# Fitting antibody side chains to the surface of an OmpA family protein

The site on this OmpA family protein from Pseudomonadota poses a mixed chemical problem. Nonpolar side chains on its strands and loops lie beside a helix bearing both acidic and basic groups, so an antibody has to cover greasy surface while accommodating the charges next door.

Target sequence: MRAASASDIYFDTNEATLTPKSDAALAEMAKLLSDNPDIDVYIVGHTDTVGGYDFNLDLSRRRAQAVVDALVGSHGVSADRVVPAGVGPLAPVASNATGDGQARNRRVELVER

Starting antibody Fv: VH: QVQLVQSGAEVKKPGSSVKVSCKASGGSFSFSLYSWVRQAPGQGLEWMGWILPIVGTTNYAQKFQGRVIITADESSNTAYMELNSLKSEDTAVYYCAKTRDLLDFYDDEERTFAIRIWGQGTMVTVSS VL: DIVLTQTPLSLPVSLGDQASISCRSSQSLVDEDGNNLLHWYLQKPGQSPKLLIYKASNRASGVPDRFSGSGSGTDFTLKISRVEAEDLGVYFCSQALDVETITFGAGTKLELK

Predicted structure:
Amino acid sequence: MRAASASDIYFDTNEATLTPKSDAALAEMAKLLSDNPDIDVYIVGHTDTVGGYDFNLDLSRRRAQAVVDALVGSHGVSADRVVPAGVGPLAPVASNATGDGQARNRRVELVER
Amino acid sequence: QVQLVQSGAEVKKPGSSVKVSCKASGGSFSFSLYSWVRQAPGQGLEWMGWILPIVGTTNYAQKFQGRVIITADESSNTAYMELNSLKSEDTAVYYCAKTRDLLDFYDDEERTFAIRIWGQGTMVTVSS
Amino acid sequence: DIVLTQTPLSLPVSLGDQASISCRSSQSLVDEDGNNLLHWYLQKPGQSPKLLIYKASNRASGVPDRFSGSGSGTDFTLKISRVEAEDLGVYFCSQALDVETITFGAGTKLELK
């Protein structure tokens, strides 16, 4: 279950703050976990390539932490089922040479553990 | 104590392929970058590529693009490097190396992309 | 690709000498966080390389204080204040400015006169 069926959560440049437009994806993640009580997951944060590696590793961790906090605090997910992790800019899904590609890379995804 | 243990030496003919294994023990396998680096006899070090197992992302040096395939098996904590279409100049010691552990946020060495942990090396000899 | 040029390629010494090894990069190795992403390794005869210095000037764990690194941007130096027998081998500089590519210098062989 590396490619979870829940939608990714996206972020603005240099932001780790969730906005209301993330509410549907958060609910999808919570539902996936509720429907599959035998799985635990990593919540994996990502960045584009703007900024240095140390900054981006920290930013990706903070993005993942924000999603975990919302799942645990607002959606009733048990904290032991969701582990935040950050991979910075190391796993792009789109080109960092375009603004659209960068926006796709600024994401948090759910990965089965 | 992270250790990287590689498969044994191989003798290959030109045009064939080789697949070298690298079993990791200790540490986080899925959130570590595993690089492959080779060294021809009497020569320097040459980086070939890396893999991040948690998402399967690979990055290859341009010289090896199209010939190298780096994979990882999380269930066995093993990284693999396959080099195809072997030539005599591919005779080298092949090292696996742990470049970074992304879950270790408090160790400054682990926050760099310096290579801290190296396997023992695998000699691959390509001769007719 | 970033090219690293080491000098000298061979450095004959007597035990107790000071040794100095240079690494020059074809482009600046300073990332957006201000770190110099230049590292030094020692490969002793018959052994795998081992990390000595990371980020230009930081000694790796367990490395004696007779090893020091300096420099920034494109010009870097490794110094050994008093060469001991266990210091003999080949020294490599390496860059990881963009982790998408890692390159090494050609090596400097530190050997007895």

Structures and binding outcomes here all come from prediction, and none has been measured. H: and L: mark heavy and light chain residues, while unprefixed residues are the target's. Numbering is sequential along each chain rather than following an antibody scheme. Each variant is compared with the template, meaning the best design so far.

## The helix face at D54

The first variant combines H:R111->N in CDR-H3 with L:N35->R in CDR-L1. H:R111 only grazes D54, while L:N35 hydrogen bonds to it. This variant is predicted to bind about as strongly as the template, which stays.

H:N111 remains peripheral, and L:R35 forms a salt bridge with D54. However, L:D33 loses its packing on G52 and its hydrogen bonds to the backbone of D54 and F55. The new charge pair may simply offset those losses.

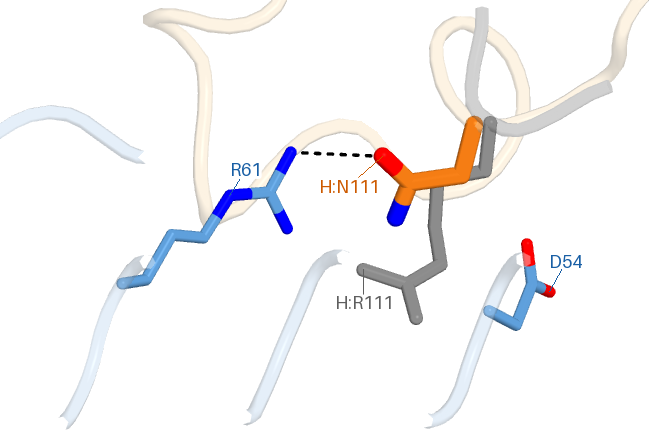
H:R111->N near D54 and R61, with the old side chain gray, the new one orange and target residues blue. Here and below, any dashes link polar atoms that lie close in one sampled model; a bond that most other predictions lack is treated as absent in the text.

## The patch around V87 and L90

Next come H:T57->S in CDR-H2 and H:L102->F in CDR-H3. The threonine rests on A91, and the leucine on V87 and L90. With both mutations, predicted binding holds roughly steady, and neither is kept.

H:S57 retains A91 and hydrogen bonds to the L90 backbone. H:F102 extends the leucine's reach to L57, and L:K55 gains a salt bridge with D54. These added contacts do not explain the flat result.

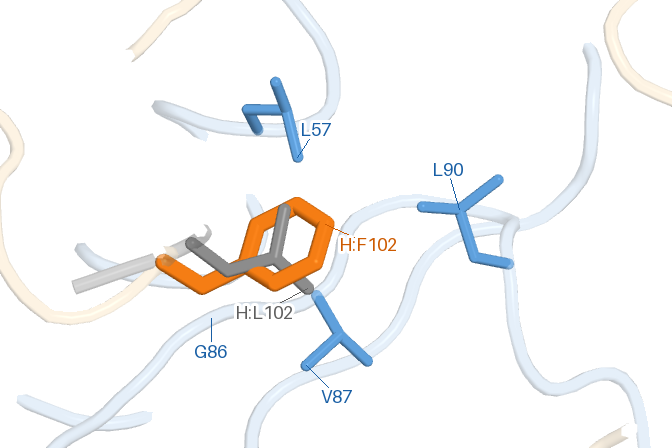
H:L102->F with L57, G86, V87 and L90.

H:L102->K and H:F105->W both alter CDR-H3, where the leucine covers V87 and L90 and the phenylalanine lies against R61. If they are introduced, the computed verdict is weaker binding, so the template stands.

H:W105 packs against D58 as well as R61, and H:L52 picks up L90, but H:K102 finds no stable contact. Putting a charge where a leucine covers nonpolar surface is the likely cost, although the tryptophan's share is unknown.

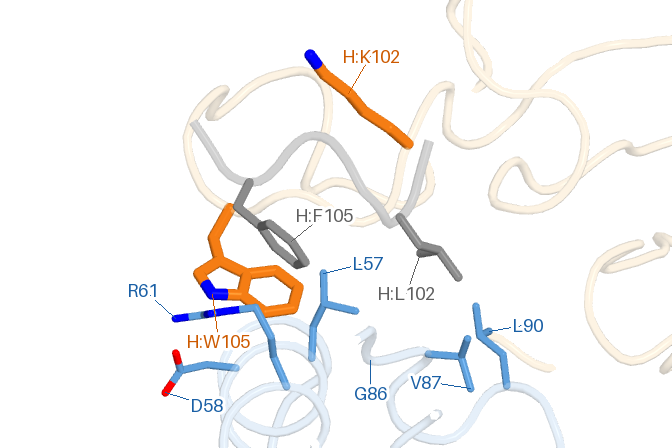
H:F105->W and H:L102->K with L57, D58, R61, V87 and L90.

Another variant pairs H:L33->I in CDR-H1 with H:F113->Y in CDR-H3. Both original residues touch L90, and H:F113 also packs on Y53. This variant is predicted to bind less strongly and is set aside.

H:I33 hardly reaches L90. H:Y113 keeps its packing on Y53 and adds a hydrogen bond to it, but lets go of L90. The hydrogen bond plausibly cannot repay the combined loss of nonpolar cover.

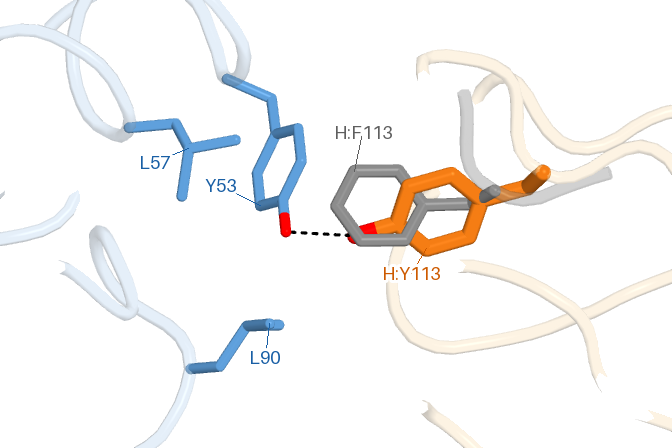
H:F113->Y with Y53, L57 and L90.

H:L33->S changes the same L90 contact, this time alongside H:R100->V in CDR-H3, where the arginine brushes D54 and L57. With this pair, predicted binding is about unchanged, and the template stays.

H:S33 has no lasting contact, and H:V100 only skims Y53 and L90. L:K55 gains a salt bridge with D54, while H:D108 brings a like charge close to it. The H:L33 contact therefore looks dispensable, at least in this combination.

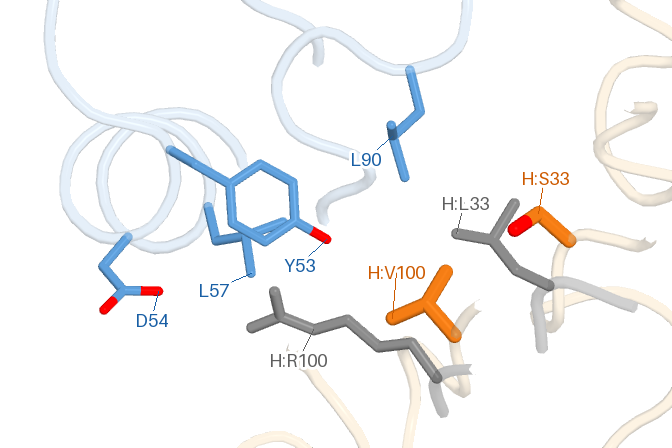
H:R100->V and H:L33->S with Y53, D54, L57 and L90.

H:F113->W acts alone on the ring that touches Y53 and L90. If it is introduced, the predicted verdict for binding is improvement, and this variant becomes the template.

The tryptophan keeps both partners and also reaches L57. Its broader ring probably fills the space between the helix and the L90 loop more fully. The gain comes even though L:D33 loses its G52 packing and its backbone hydrogen bonds to D54 and F55.

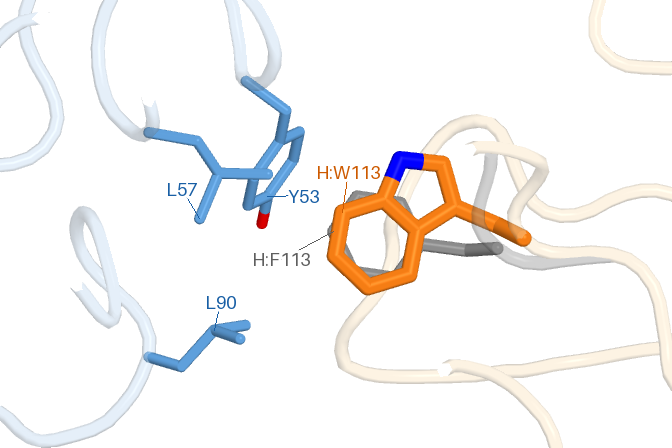
H:F113->W with Y53, L57 and L90.

## The strands and the neighboring loops

On the template carrying H:W113, H:I54->V in CDR-H2 is combined with L:E100->F in CDR-L3. The isoleucine packs on Y42 and V111, while the glutamate scarcely meets Y53. This variant is predicted to bind more strongly, and both mutations are carried forward.

L:F100 packs against T49, P89 and L90. H:V54 keeps Y42 but gives up V111, while H:F31 loses V44 and H:V55 loses A91. Replacing a poorly engaged acid with a ring against nonpolar surface is an appealing explanation, but no variant separates the two mutations.

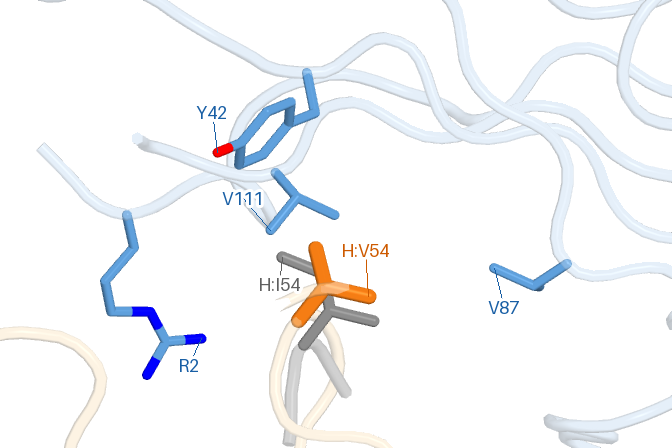
H:I54->V with R2, Y42, V87 and V111.

H:L102->F now returns by itself, in a template where the leucine already touches L57, V87 and L90. With this mutation, predicted binding weakens, so the leucine stays.

The phenylalanine touches the same residues, H:F31 regains V44, and H:L33 loses L90. The ring reaches nothing new and may crowd a patch that now also holds H:W113 and L:F100. That could explain why it is tolerated in the earlier variant, although H:T57->S complicates the comparison.

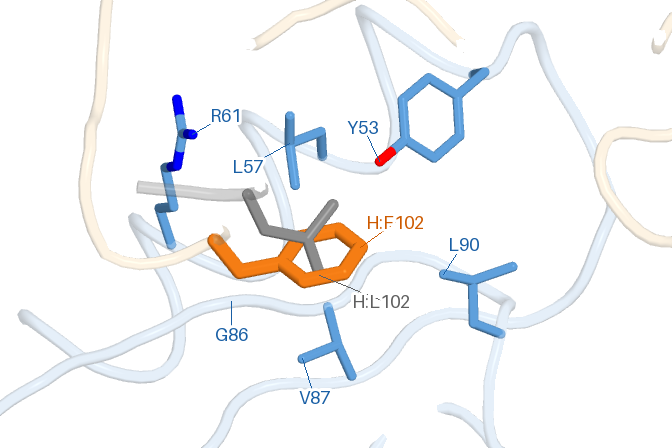
H:L102->F with Y53, L57, R61, V87 and L90.

H:L52->V in CDR-H2 comes with H:R100->G. In the current template, the leucine spans V87 and L90, and the arginine forms a salt bridge with D54. If both are introduced, binding is expected to suffer, and neither is kept.

H:V52 reaches only L90, H:G100 has no steady partner, and H:V54 slips off Y42. H:F31 gains V44, L:D31 hydrogen bonds to the Y53 backbone, and L:E32 shifts its backbone bond from G52 to G51. Lost packing, the missing salt bridge or a floppier CDR-H3 could each contribute.

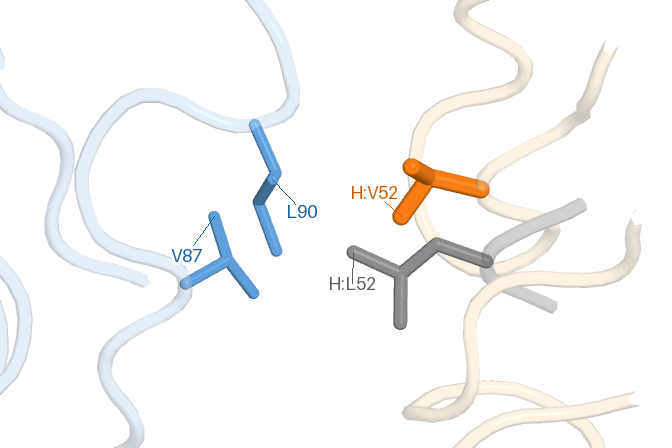
H:L52->V with V87 and L90.

H:L33->F and H:L52->Q replace two leucines that touch L90, the second also covering V87. This variant is predicted to bind far less strongly, leaving the template in place.

H:F33 still packs on L90, but H:Q52 makes no consistent contact, and both H:W50 and H:L102 lose L90. H:F31 gains V44 and H:F105 gains L57. A bulky ring and a polar amide together seem to disrupt the whole cluster around L90.

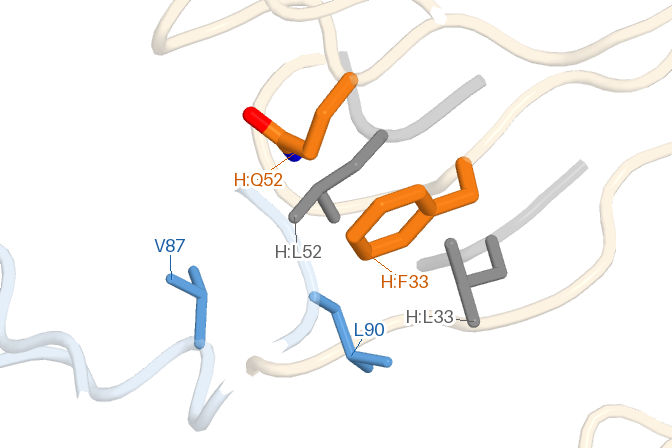
H:L33->F and H:L52->Q with V87 and L90.

## The G51–G52 loop and the helix rim

H:G56->N changes a CDR-H2 residue with no steady target contact. It comes with L:E32->S in CDR-L1, where the glutamate packs on G51 and G52 and hydrogen bonds to the G52 backbone. With these mutations, modelled binding holds about level, and the template stays.

H:N56 is also unengaged, L:S32 just brushes G52, and framework residue H:E74 gains a salt bridge with R2. The glutamate's contacts may be too exposed to contribute much.

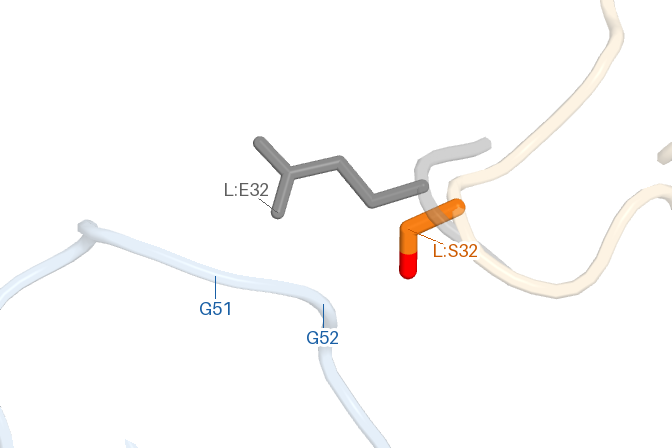
L:E32->S with G51 and G52.

H:F105->I replaces the ring against R61, and L:D33->Y replaces an acid sitting near the like charge of D54. If both are introduced, the computed verdict is essentially no change, and neither is adopted.

H:I105 only grazes R61, L:Y33 lightly touches D54 and F55, and L:E32 loses its packing on G51. Relief of repulsion may balance the lost packing, or both positions may matter little.

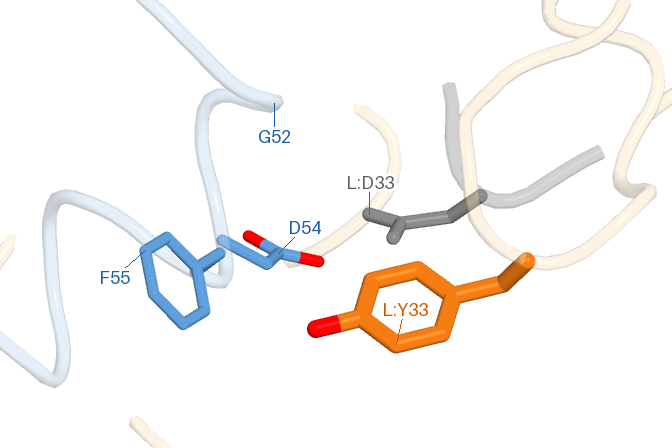
L:D33->Y with G52, D54 and F55.

L:E32->S is then made alone, again replacing the residue that lies on G51 and G52 and bonds to the G52 backbone. This variant is expected to bind about as strongly, and the template is retained.

Here the serine keeps the backbone hydrogen bond without the packing. Both serine variants suggest that the glutamate's length and charge are unnecessary.

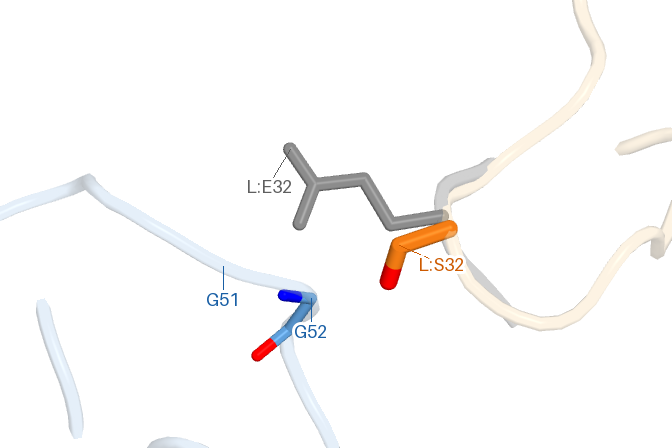
L:E32->S with G51 and G52.

## The strand face at Y42

H:V54->Y enlarges the CDR-H2 side chain resting on Y42. With this mutation, predicted binding weakens sharply, so the valine stays.

The tyrosine leaves Y42, packs on V44, V87 and V111, and hydrogen bonds to E109. H:F31 gains V44, H:L103 gains A85, and L:K55 pairs with D54. H:T57 loses A91, and L:D33 moves away from D54. These mostly favorable-looking changes do not explain the drop. One possibility is that the large ring forces the antibody into a poorer overall fit.

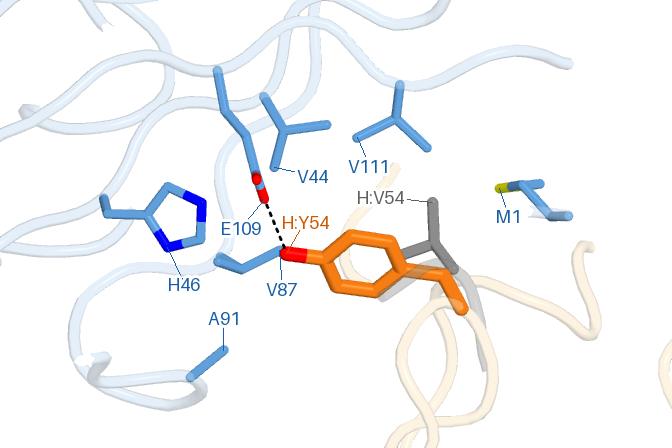
H:V54->Y with V44, H46, V87, A91, E109 and V111.

H:F31->L changes the CDR-H1 ring that covers Y42, A85 and V87. If it is introduced, the predicted verdict is little change, and the template stays.

The leucine keeps Y42 and A85 but misses V87, while H:S30 gains contact with Y42. A smaller hydrophobe appears sufficient here.

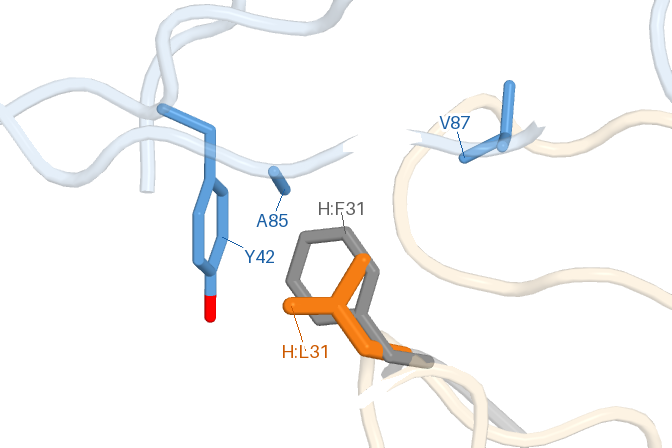
H:F31->L with Y42, A85 and V87.

## The whole interface

The best design carries H:F113->W, H:I54->V and L:E100->F. It is predicted to bind better than the starting antibody, with a confidently modelled interface.

Final Fv: VH: QVQLVQSGAEVKKPGSSVKVSCKASGGSFSFSLYSWVRQAPGQGLEWMGWILPVVGTTNYAQKFQGRVIITADESSNTAYMELNSLKSEDTAVYYCAKTRDLLDFYDDEERTWAIRIWGQGTMVTVSS VL: DIVLTQTPLSLPVSLGDQASISCRSSQSLVDEDGNNLLHWYLQKPGQSPKLLIYKASNRASGVPDRFSGSGSGTDFTLKISRVEAEDLGVYFCSQALDVFTITFGAGTKLELK

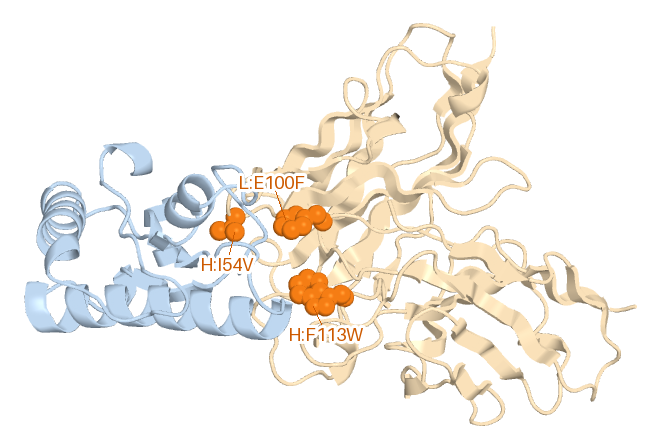
The final complex, with the target pale blue, the antibody pale orange and side chains that differ from the start as orange spheres.

The predictions favor well-fitted nonpolar cover over L90 and its neighbors V87, Y53 and L57. That means tryptophan at H:113 and leucines at H:52 and H:102, with H:W50 alongside. They also favor phenylalanine at L:100, against T49, P89 and L90, paired with a compact valine at H:54 against Y42.

The edges look more forgiving. H:31 accepts phenylalanine or leucine, L:32 accepts serine, and extra salt bridges to D54 bring no clear predicted gain.

The clearest things to avoid are tyrosine at H:54 and, in the final setting, phenylalanine at H:102. Variants that shorten H:52, or put polar or charged groups at H:52, H:102 or H:113, also fare worse, though each carries a second mutation. On this surface, the predictions favor side chains that fill nonpolar space without displacing their neighbors.